The residue to look at first on this target is a phenylalanine. It is the only one among the residues a binder touches here, and it sits on a helical surface with leucines, valines and glutamines around it and a row of arginines towards one side. A binder has to deal with an aromatic ring, a greasy groove and a good deal of positive charge all at once. The poses and the outcomes below are all model predictions, so experiments could well show something different.

The target is a TIGR02444 family protein from Rheinheimera: MTSVNATDFWQFSLSYYAKVKPICLAWQDDFNANVNLLLLLGYLEQQRLSITGQTLKGLNQALFVYNARITQRVRALRRRVSSLNPLTTEQQQQFSAELKQQLLGVELVAEQQEQQLLVQLLTANTQHNAVINAPSALLELYLALLQQPISNTVQQQLIQLRLALSPFK

The binder is a two-helix minibinder, and the first template is: QKIVFESPADEFLFTIYRIRQILKKDLDDNGLDDEEVIKDNEDFLSLLYKLYRSKYLGEDFNQ

Folding the sequences together gives this model.
Amino acid sequence: MTSVNATDFWQFSLSYYAKVKPICLAWQDDFNANVNLLLLLGYLEQQRLSITGQTLKGLNQALFVYNARITQRVRALRRRVSSLNPLTTEQQQQFSAELKQQLLGVELVAEQQEQQLLVQLLTANTQHNAVINAPSALLELYLALLQQPISNTVQQQLIQLRLALSPFK
Amino acid sequence: QKIVFESPADEFLFTIYRIRQILKKDLDDNGLDDEEVIKDNEDFLSLLYKLYRSKYLGEDFNQ
Repeated sequence: MTSVNATDFWQFSLSYYAKVKPICLAWQDDFNANVNLLLLLGYLEQQRLSITGQTLKGLNQALFVYNARITQRVRALRRRVSSLNPLTTEQQQQFSAELKQQLLGVELVAEQQEQQLLVQLLTANTQHNAVINAPSALLELYLALLQQPISNTVQQQLIQLRLALSPFK
Repeated sequence: QKIVFESPADEFLFTIYRIRQILKKDLDDNGLDDEEVIKDNEDFLSLLYKLYRSKYLGEDFNQ
């Protein structure tokens, strides 16, 4: 009866992402990966937990919808504030800058809600999740879902993603 | 020159109103006034308001 705790997952993500950010962004940009799902799979491998391919596919689909309809739209709005609302006065420039800062904060909450969605979906499927007594290959399963071959470059990225799961200090 | 709001929630509603006008102008400029797109924008603005309240008023987004 092992469950994922959203607060622990978020704290893991802050530390882990700092170590592997370039790889996460490369997989997002090149493979259309969702960074929060990638971070979850790293977390599950660290905890020696696994999920089925069917569960992974469901998580990926739910995140795709949320990311497209909410997180990416908030990000796009933030980036377009100045161009959609041309600024001719100092007051208008101040409003746009203030709106951009507010939307940065909102974007962070949207990222946290992606993790909350993942935890909620995992909790709803506890009967399909299991502690395993072997290394899990969830990152490779994710690459297979994304239809990405494991090239030499990807193999090096997998090594780095797993090295960063080792505790330090 | 500052507008005074009765509550932070009213201030966020006004911010959402202004964002709605930005999105509406973007649709008009691109000739996109499909009923489905307009509904999608309103759904987004509703979620955006919840995100504002979560970030700045500490409310639970999943209420």

That phenylalanine is Phe95 of the target. The arginines are Arg69, Arg73 and Arg80, and the groove includes Ile70, Val74, Leu77, Leu99, Leu103, Val106 and Val109. In the template, helix 1 of the binder lies near Phe95 and Arg80, while helix 2 runs along Arg73, Ile70 and Val106.

The predicted verdict on D26T + L47Y + L51V is reduced binding, by a large margin. In the template, the binder's Asp26 (helix 1) forms a salt bridge with Arg80 and touches Leu84. On helix 2, Leu47 rests on Ile70, and Leu51 reaches Val106, Val109 and Ala110. The model finds no trustworthy pose for the mutant, so there are no new contacts to read. Threonine has no charge to offer Arg80, which may be part of the problem, but three substitutions arrive together. The template stays.

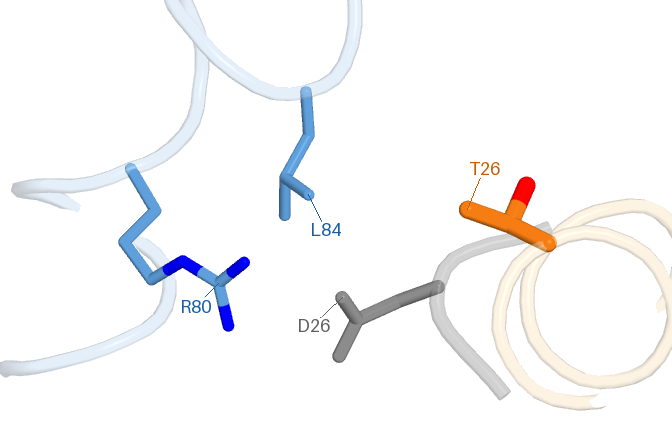
D26T with the variant laid onto the earlier design's pose, near target Arg80 and Leu84; old side chain gray, new one orange, target residues blue. Throughout, dashed lines are the polar contacts of just the one model drawn; a bond that most other predictions lack is treated as absent in the text.

Mutant: F44L + L48V + Y52R; predicted classification: strongly affinity-reducing. All three sit on helix 2. Phe44 covers Arg73 and Val74, Leu48 only grazes the groove, and Tyr52 hydrogen-bonds Gln102 while lying against Gln102, Leu103 and Val106. Again the model gives no reliable pose. Arginine at 52 would put a charge beside Leu103 and Val106, a plausible but unproven cause. The template is unchanged.

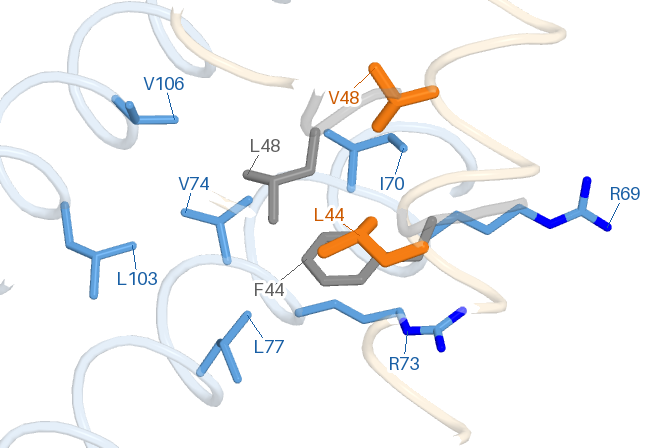
F44L and L48V beside target Arg69, Ile70, Arg73, Val74, Leu77, Leu103 and Val106.

Mutant T15S + R18F; target binding is predicted to be enhanced. Both positions are on helix 1. Thr15 has only loose contact with Leu99 and Gln102, while Ser15 hydrogen-bonds Gln102. Arg18 lies on Phe95; Phe18 covers both Phe95 and Leu99. Nearby, Glu11 gains a hydrogen bond to Gln102 despite sitting close to the target's Glu98, and Phe14 now meets Phe95. Asp26 lets go of Leu84, and Asp40 loses a backbone hydrogen bond to Arg73. An aromatic side chain probably suits this greasy patch better than a charged one, though the two substitutions can't be separated. This mutant becomes the template.

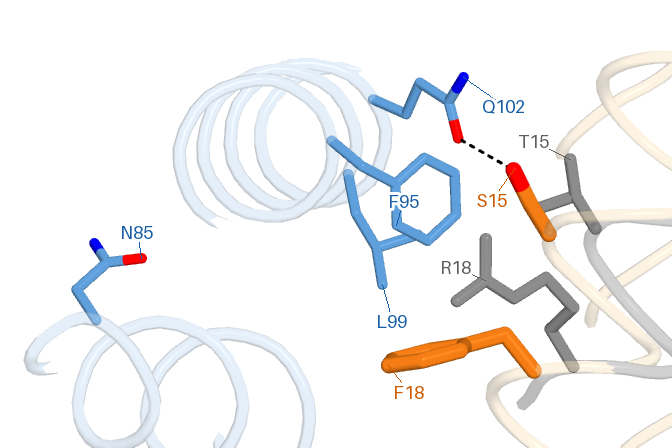
R18F and T15S beside target Asn85, Phe95, Leu99 and Gln102.

Binding to the target is what is examined for the D40E + Y52M variant, and the predicted result is a loss relative to the template. Asp40, on helix 2, has a salt bridge with Arg73; Glu40 is merely in its vicinity. Tyr52 gives up its hydrogen bond to Gln102, and Met52 keeps only Val106. Leu48 picks up Leu103, while Leu51 drops Ala110. Two polar links disappear together, which likely costs something, but the shares are unknown. The template stays.

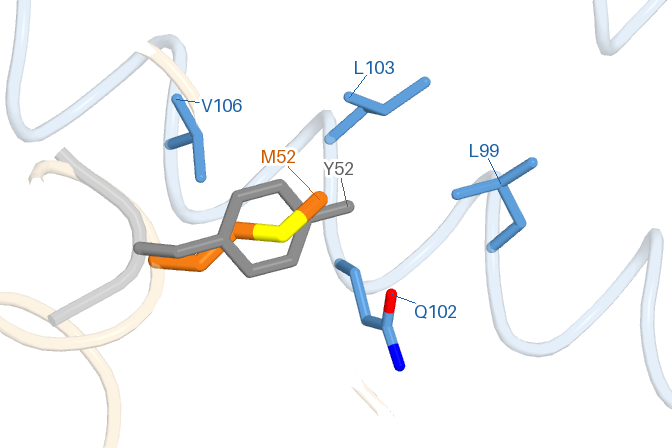
Y52M beside target Leu99, Gln102, Leu103 and Val106.

Once P8I + L47D is introduced, the modelled interaction between binder and target persists essentially unaltered. Position 8, on helix 1, has no steady target contact with either residue. Asp47 still rests on Ile70, as Leu47 does, and that may be why little changes. Asn62 in the C-terminal loop loses its hydrogen bond to Gln113. The substitutions are not carried forward.

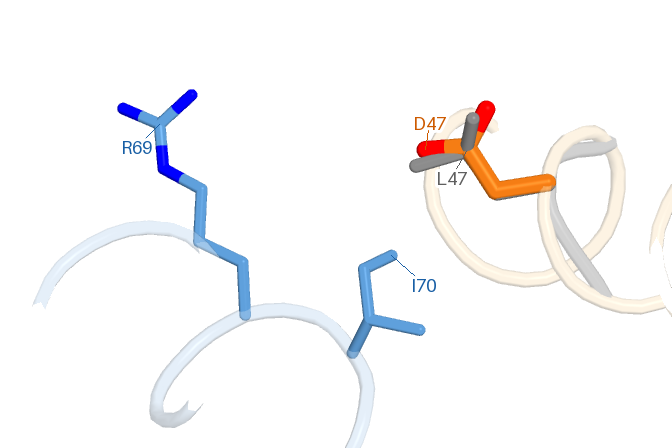
L47D beside target Arg69 and Ile70.

Binding was evaluated for F14V + F44Y + Y52W, which is predicted to hurt binding badly. Phe14 touches Phe95; Val14 reaches nothing steadily. Tyr44 keeps the contacts with Arg73 and Val74, and its side chain adds hydrogen bonds to their backbone. Trp52 stays against Gln102 and Val106 but loses Leu103 and the hydrogen bond to Gln102. Losing an aromatic partner for Phe95 is a reasonable suspect, not a proven one. The template stays.

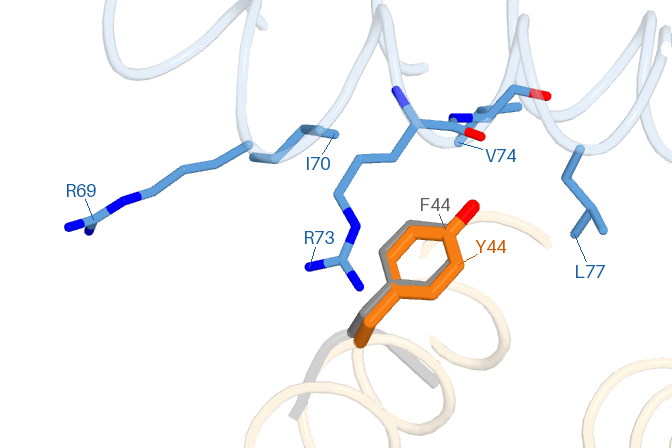
F44Y beside target Arg69, Ile70, Arg73, Val74 and Leu77.

The predicted verdict on F14Y + Y17D + L47D is improved binding. Tyr14 keeps its place on Phe95. Position 17, also on helix 1, has no steady contact before or after. Asp47 holds Ile70 and now forms a salt bridge with Arg69. Glu11 gains Phe95 and Phe18 gains Gln92, while Leu51 leaves Val109 and Ala110, and Asn62 loses Gln113. An acid facing an arginine is sensible chemistry, but L47D alongside P8I shows neither this salt bridge nor a gain, so it can't be given sole credit. This mutant becomes the template.

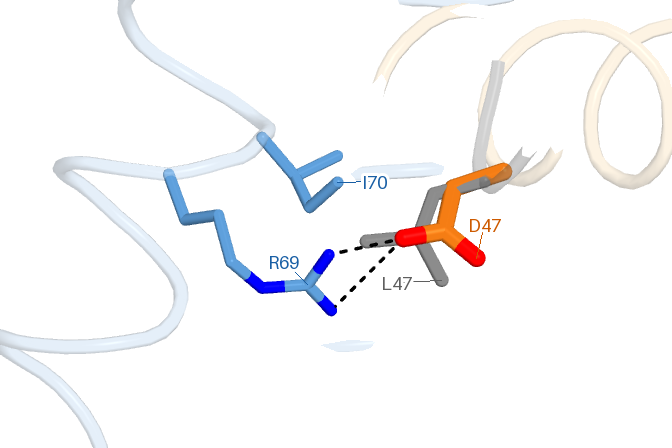
L47D beside target Arg69 and Ile70.

Mutant: Q1G + D43E; predicted classification: affinity-neutral. Residue 1, in the N-terminal loop, sits loosely by Gln91 and Gln94 either way. Asp43 on helix 2 has no steady contact, whereas Glu43 forms a salt bridge with Arg69. Asp47 already pairs with that arginine, so a second acid may add little. The template stays.

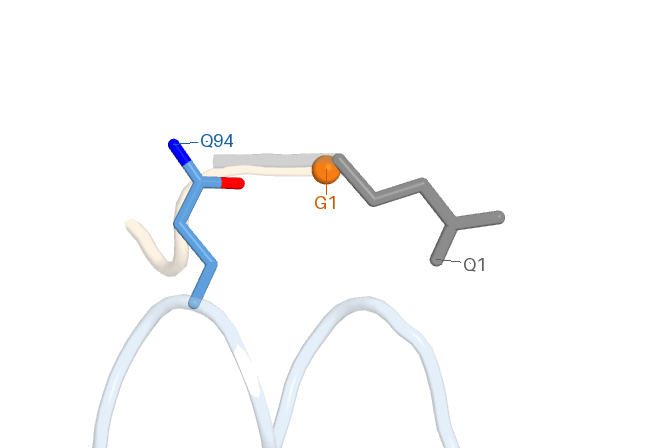
Q1G beside target Gln94.

Mutant D43E + Y52F; target binding is predicted to be diminished. This time Glu43 comes only loosely near Arg69. Phe52 keeps Gln102 and Val106 but not the hydrogen bond to Gln102, and Glu11 slips off Phe95. The contacts don't show which loss matters most. The template stays.

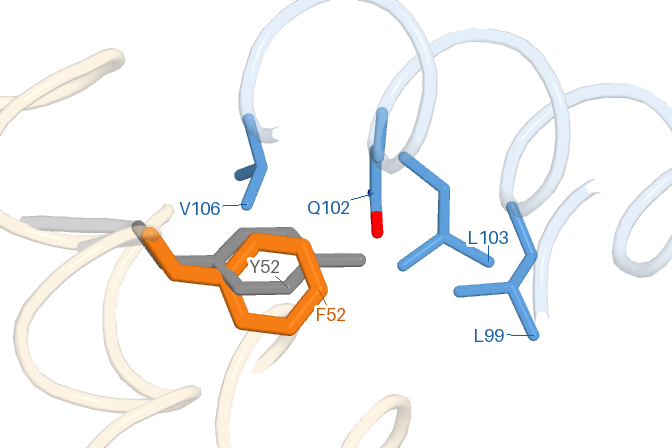
Y52F beside target Leu99, Gln102, Leu103 and Val106.

Binding to the target is what is examined for the Y52F + F61Y variant, and the predicted result is near parity with the template. Phe52 again lacks the hydrogen bond to Gln102. Tyr61, in the C-terminal loop, stays on Gln113 just as Phe61 does. Leu51 gains Val109, and the side chain of Tyr56 hydrogen-bonds the backbone of Gln101; these gains may offset the loss at 52. The template stays.

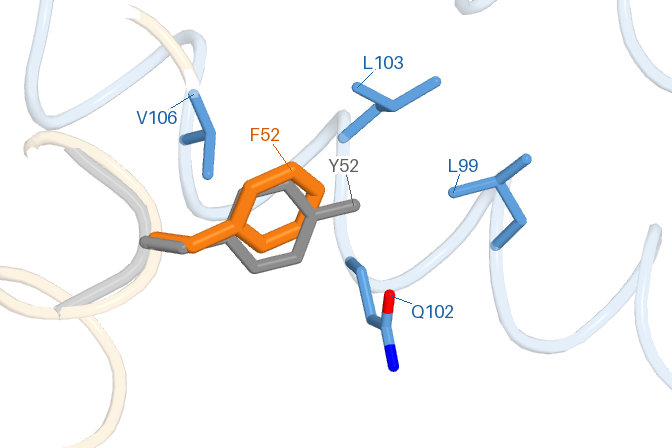
Y52F beside target Leu99, Gln102, Leu103 and Val106.

Once Q1G + N30E + F61Y is introduced, the predicted interaction persists about as before. Gly1 is loosely near Gln94, position 30 at the far end of helix 1 touches nothing steadily, and Tyr61 holds Gln113. Leu51 gains Val109 and Ala110, but Phe5 and Glu11 leave Phe95 and Phe18 leaves Gln92. Gains and losses plausibly balance. The template stays.

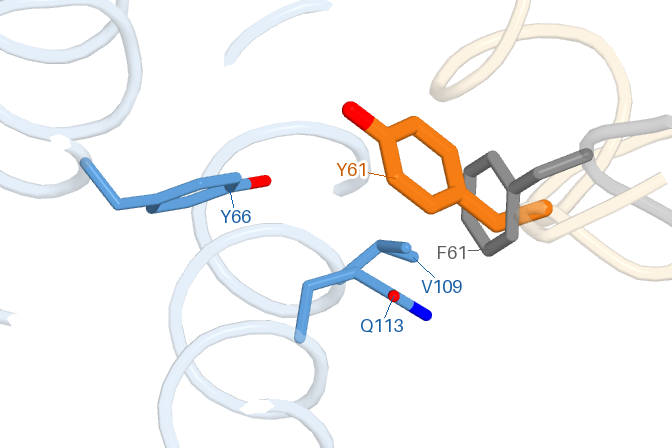
F61Y beside target Tyr66, Val109 and Gln113.

Binding was evaluated for S15K + F44I + Y56M, which is predicted to hurt binding severely. In the template, Ser15 hydrogen-bonds Gln102, Phe44 covers Ile70, Arg73, Val74 and Leu77, and the side chain of Tyr56 hydrogen-bonds the backbone of Gln102. The mutant has no dependable pose. Methionine lacks the hydroxyl that Tyr56 uses, one possible cause among three substitutions. The template stays.

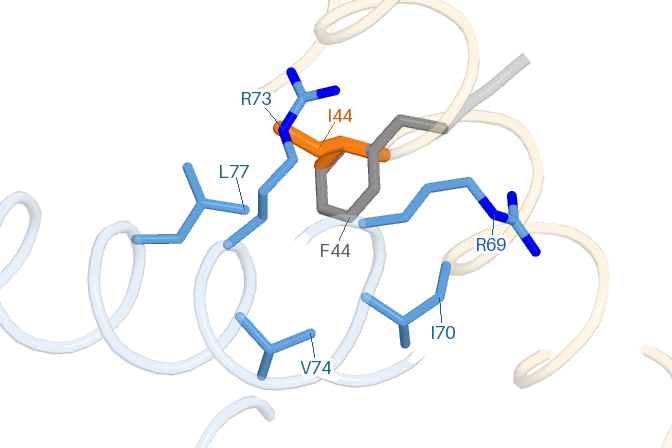
F44I with the variant laid onto the earlier design's pose, near target Arg69, Ile70, Arg73, Val74 and Leu77.

The predicted verdict on F18E + D26E is strongly reduced binding. Phe18 covers Gln92, Phe95 and Leu99; Glu18 keeps only Phe95. Glu26 preserves the salt bridge with Arg80. The whole pose shifts: Ile3 leaves Gln91, Phe5 and Glu11 leave Phe95, and Leu51 gains Val109. A charged side chain in the greasy patch is the likelier culprit, since the Arg80 pairing survives. The template stays.

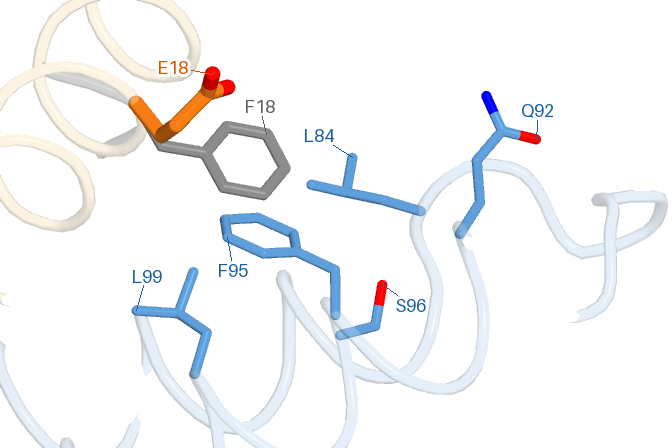
F18E beside target Leu84, Gln92, Phe95, Ser96 and Leu99.

Mutant: L23K + D47P; predicted classification: strongly affinity-reducing. Leu23, on helix 1, lies loosely by Arg73 and Leu77, and Asp47 pairs with Arg69 and touches Ile70. No believable pose emerges. Proline tends to disrupt a helix, and position 47 is inside one, though L23K could contribute too. The template stays.

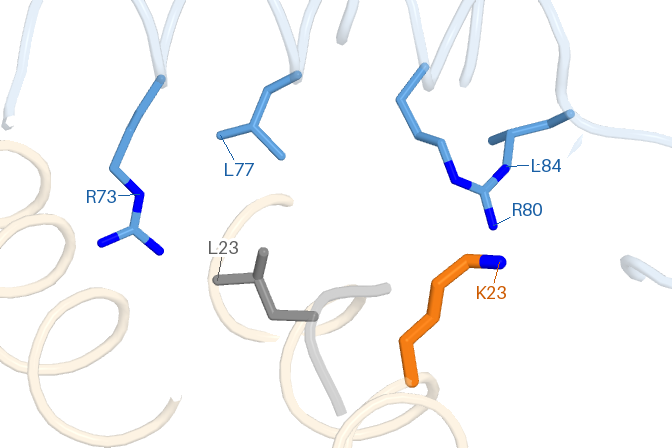
L23K with the variant laid onto the earlier design's pose, near target Arg73, Leu77, Arg80 and Leu84.

Mutant Q1Y + D26P + K55R; target binding is predicted to be greatly diminished. Tyr1 is loosely near Gln91. Pro26 swaps the salt bridge with Arg80 for a hydrogen bond from its own backbone, and Ile22 adds another of that kind. Arg55 on helix 2 keeps Lys55's contacts with Gly105 and Val109. Leu51 gains Val109 and Ala110, but Ile3 leaves Gln91, and Phe5 and Glu11 leave Phe95. The missing charge opposite Arg80 may weigh here. The template stays.

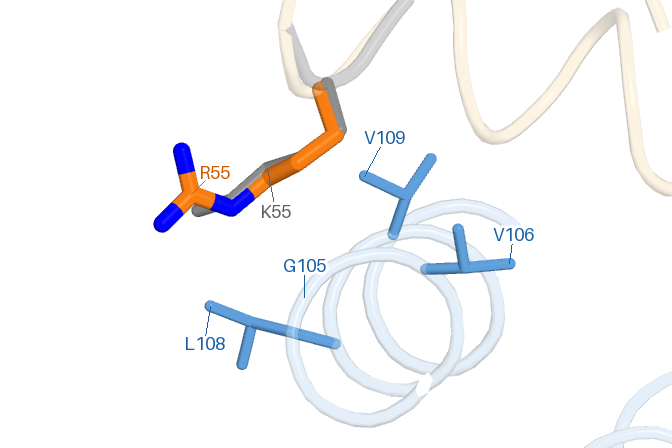
K55R beside target Gly105, Val106, Leu108 and Val109.

Binding to the target is what is examined for the Q1G + D43E + F61Y variant, and the predicted result is near parity with the template. Gly1 sits loosely by Gln94, Glu43 loosely by Arg69, and Tyr61 still on Gln113. Leu51 gains Val109 and Ala110. The substituted side chains barely alter their own contacts, which fits a flat result. The template stays.

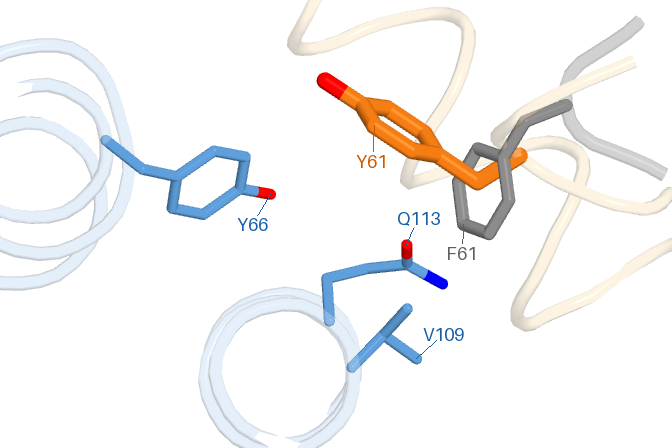
F61Y beside target Tyr66, Val109 and Gln113.

Once F5H + L23D is introduced, the predicted interaction weakens sharply. Phe5, in the N-terminal loop, lies on Phe95; His5 has no steady contact. Asp23 gains a salt bridge with Arg80, yet the pose shifts. Phe12 reaches Leu99 and Leu103, and Ser15 reaches Leu99, while Ile3 leaves Gln91 and Glu11 moves off Phe95 and away from Glu98. The new salt bridge evidently doesn't compensate, perhaps because hydrophobic cover over Phe95 is lost. The template stays.

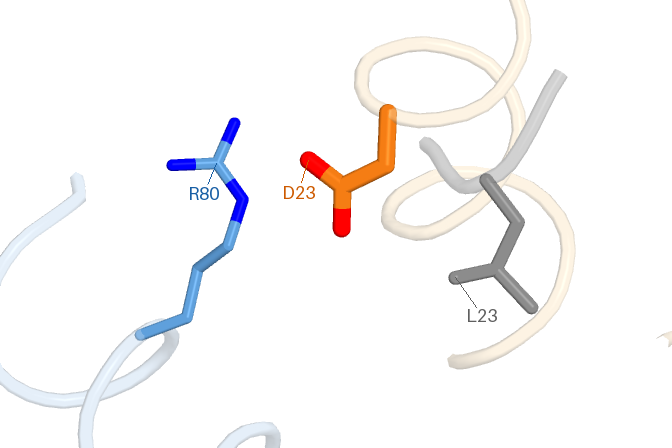
L23D with the old binder laid onto the new pose, near target Arg80.

Binding was evaluated for S15N + K55I, which is predicted to hurt binding badly. Asn15 keeps the hydrogen bond to Gln102 and adds Phe95 and Leu99. Ile55 trades Gly105 for Val106 and keeps Val109. Asp40 gains a backbone hydrogen bond to Arg73, but Phe5 and Glu11 leave Phe95 and Phe18 leaves Gln92. The contacts don't explain so large a drop. The template stays.

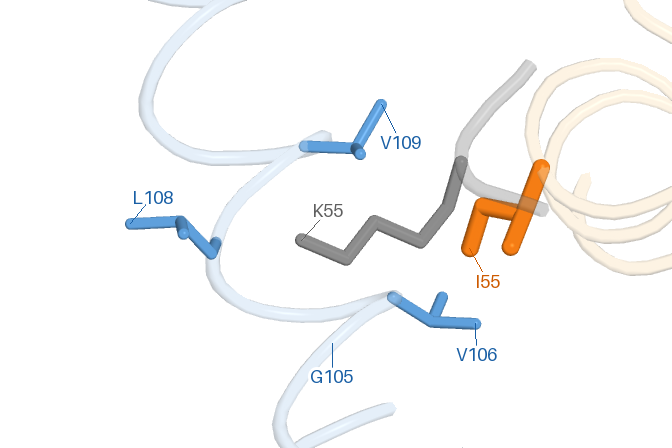
K55I beside target Gly105, Val106, Leu108 and Val109.

So the best predicted design is the F14Y + Y17D + L47D mutant, which also carries T15S + R18F: QKIVFESPADEFLYSIDFIRQILKKDLDDNGLDDEEVIKDNEDFLSDLYKLYRSKYLGEDFNQ

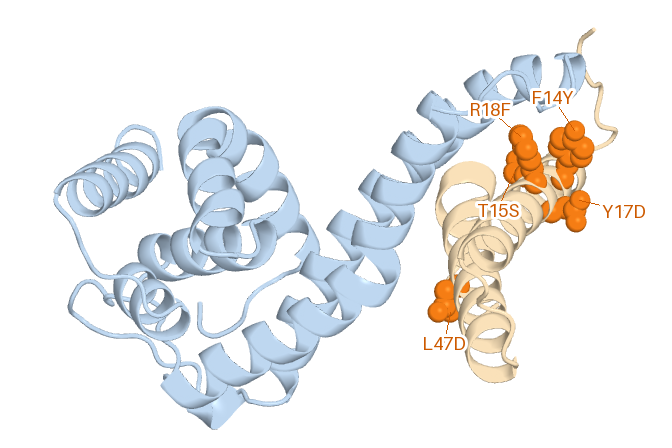
The whole final complex, target pale blue and binder pale orange, with side chains that differ from the start as orange spheres.

What does this target want from a binder? Around Phe95, the predictions favor aromatic side chains at binder positions 5, 14 and 18. Valine at 14, histidine at 5 and glutamate at 18 all appear in mutants with large predicted losses, though never alone. At 15, a small serine that hydrogen-bonds Gln102 looks best; lysine and asparagine both come with big drops, again in company.

For the arginines, the predictions favor aspartate at 26 for Arg80, at 40 for Arg73 and, more tentatively, at 47 for Arg69. More acid isn't automatically better: glutamate at 43 never accompanies a gain.

Along helix 2, keep phenylalanine at 44, leucine at 51, lysine at 55 and tyrosine at 56, since every mutant changing them is predicted to lose. Tyrosine at 52 is also the safest choice, although phenylalanine there gives one loss and one flat result. Positions 1 and 61 look forgiving, with glycine and tyrosine respectively tolerated.

Avoid a charge in place of the ring at 18, and be wary of proline within either helix. Most of these substitutions were tested in groups, so treat each position's lesson as a good bet, not a settled fact.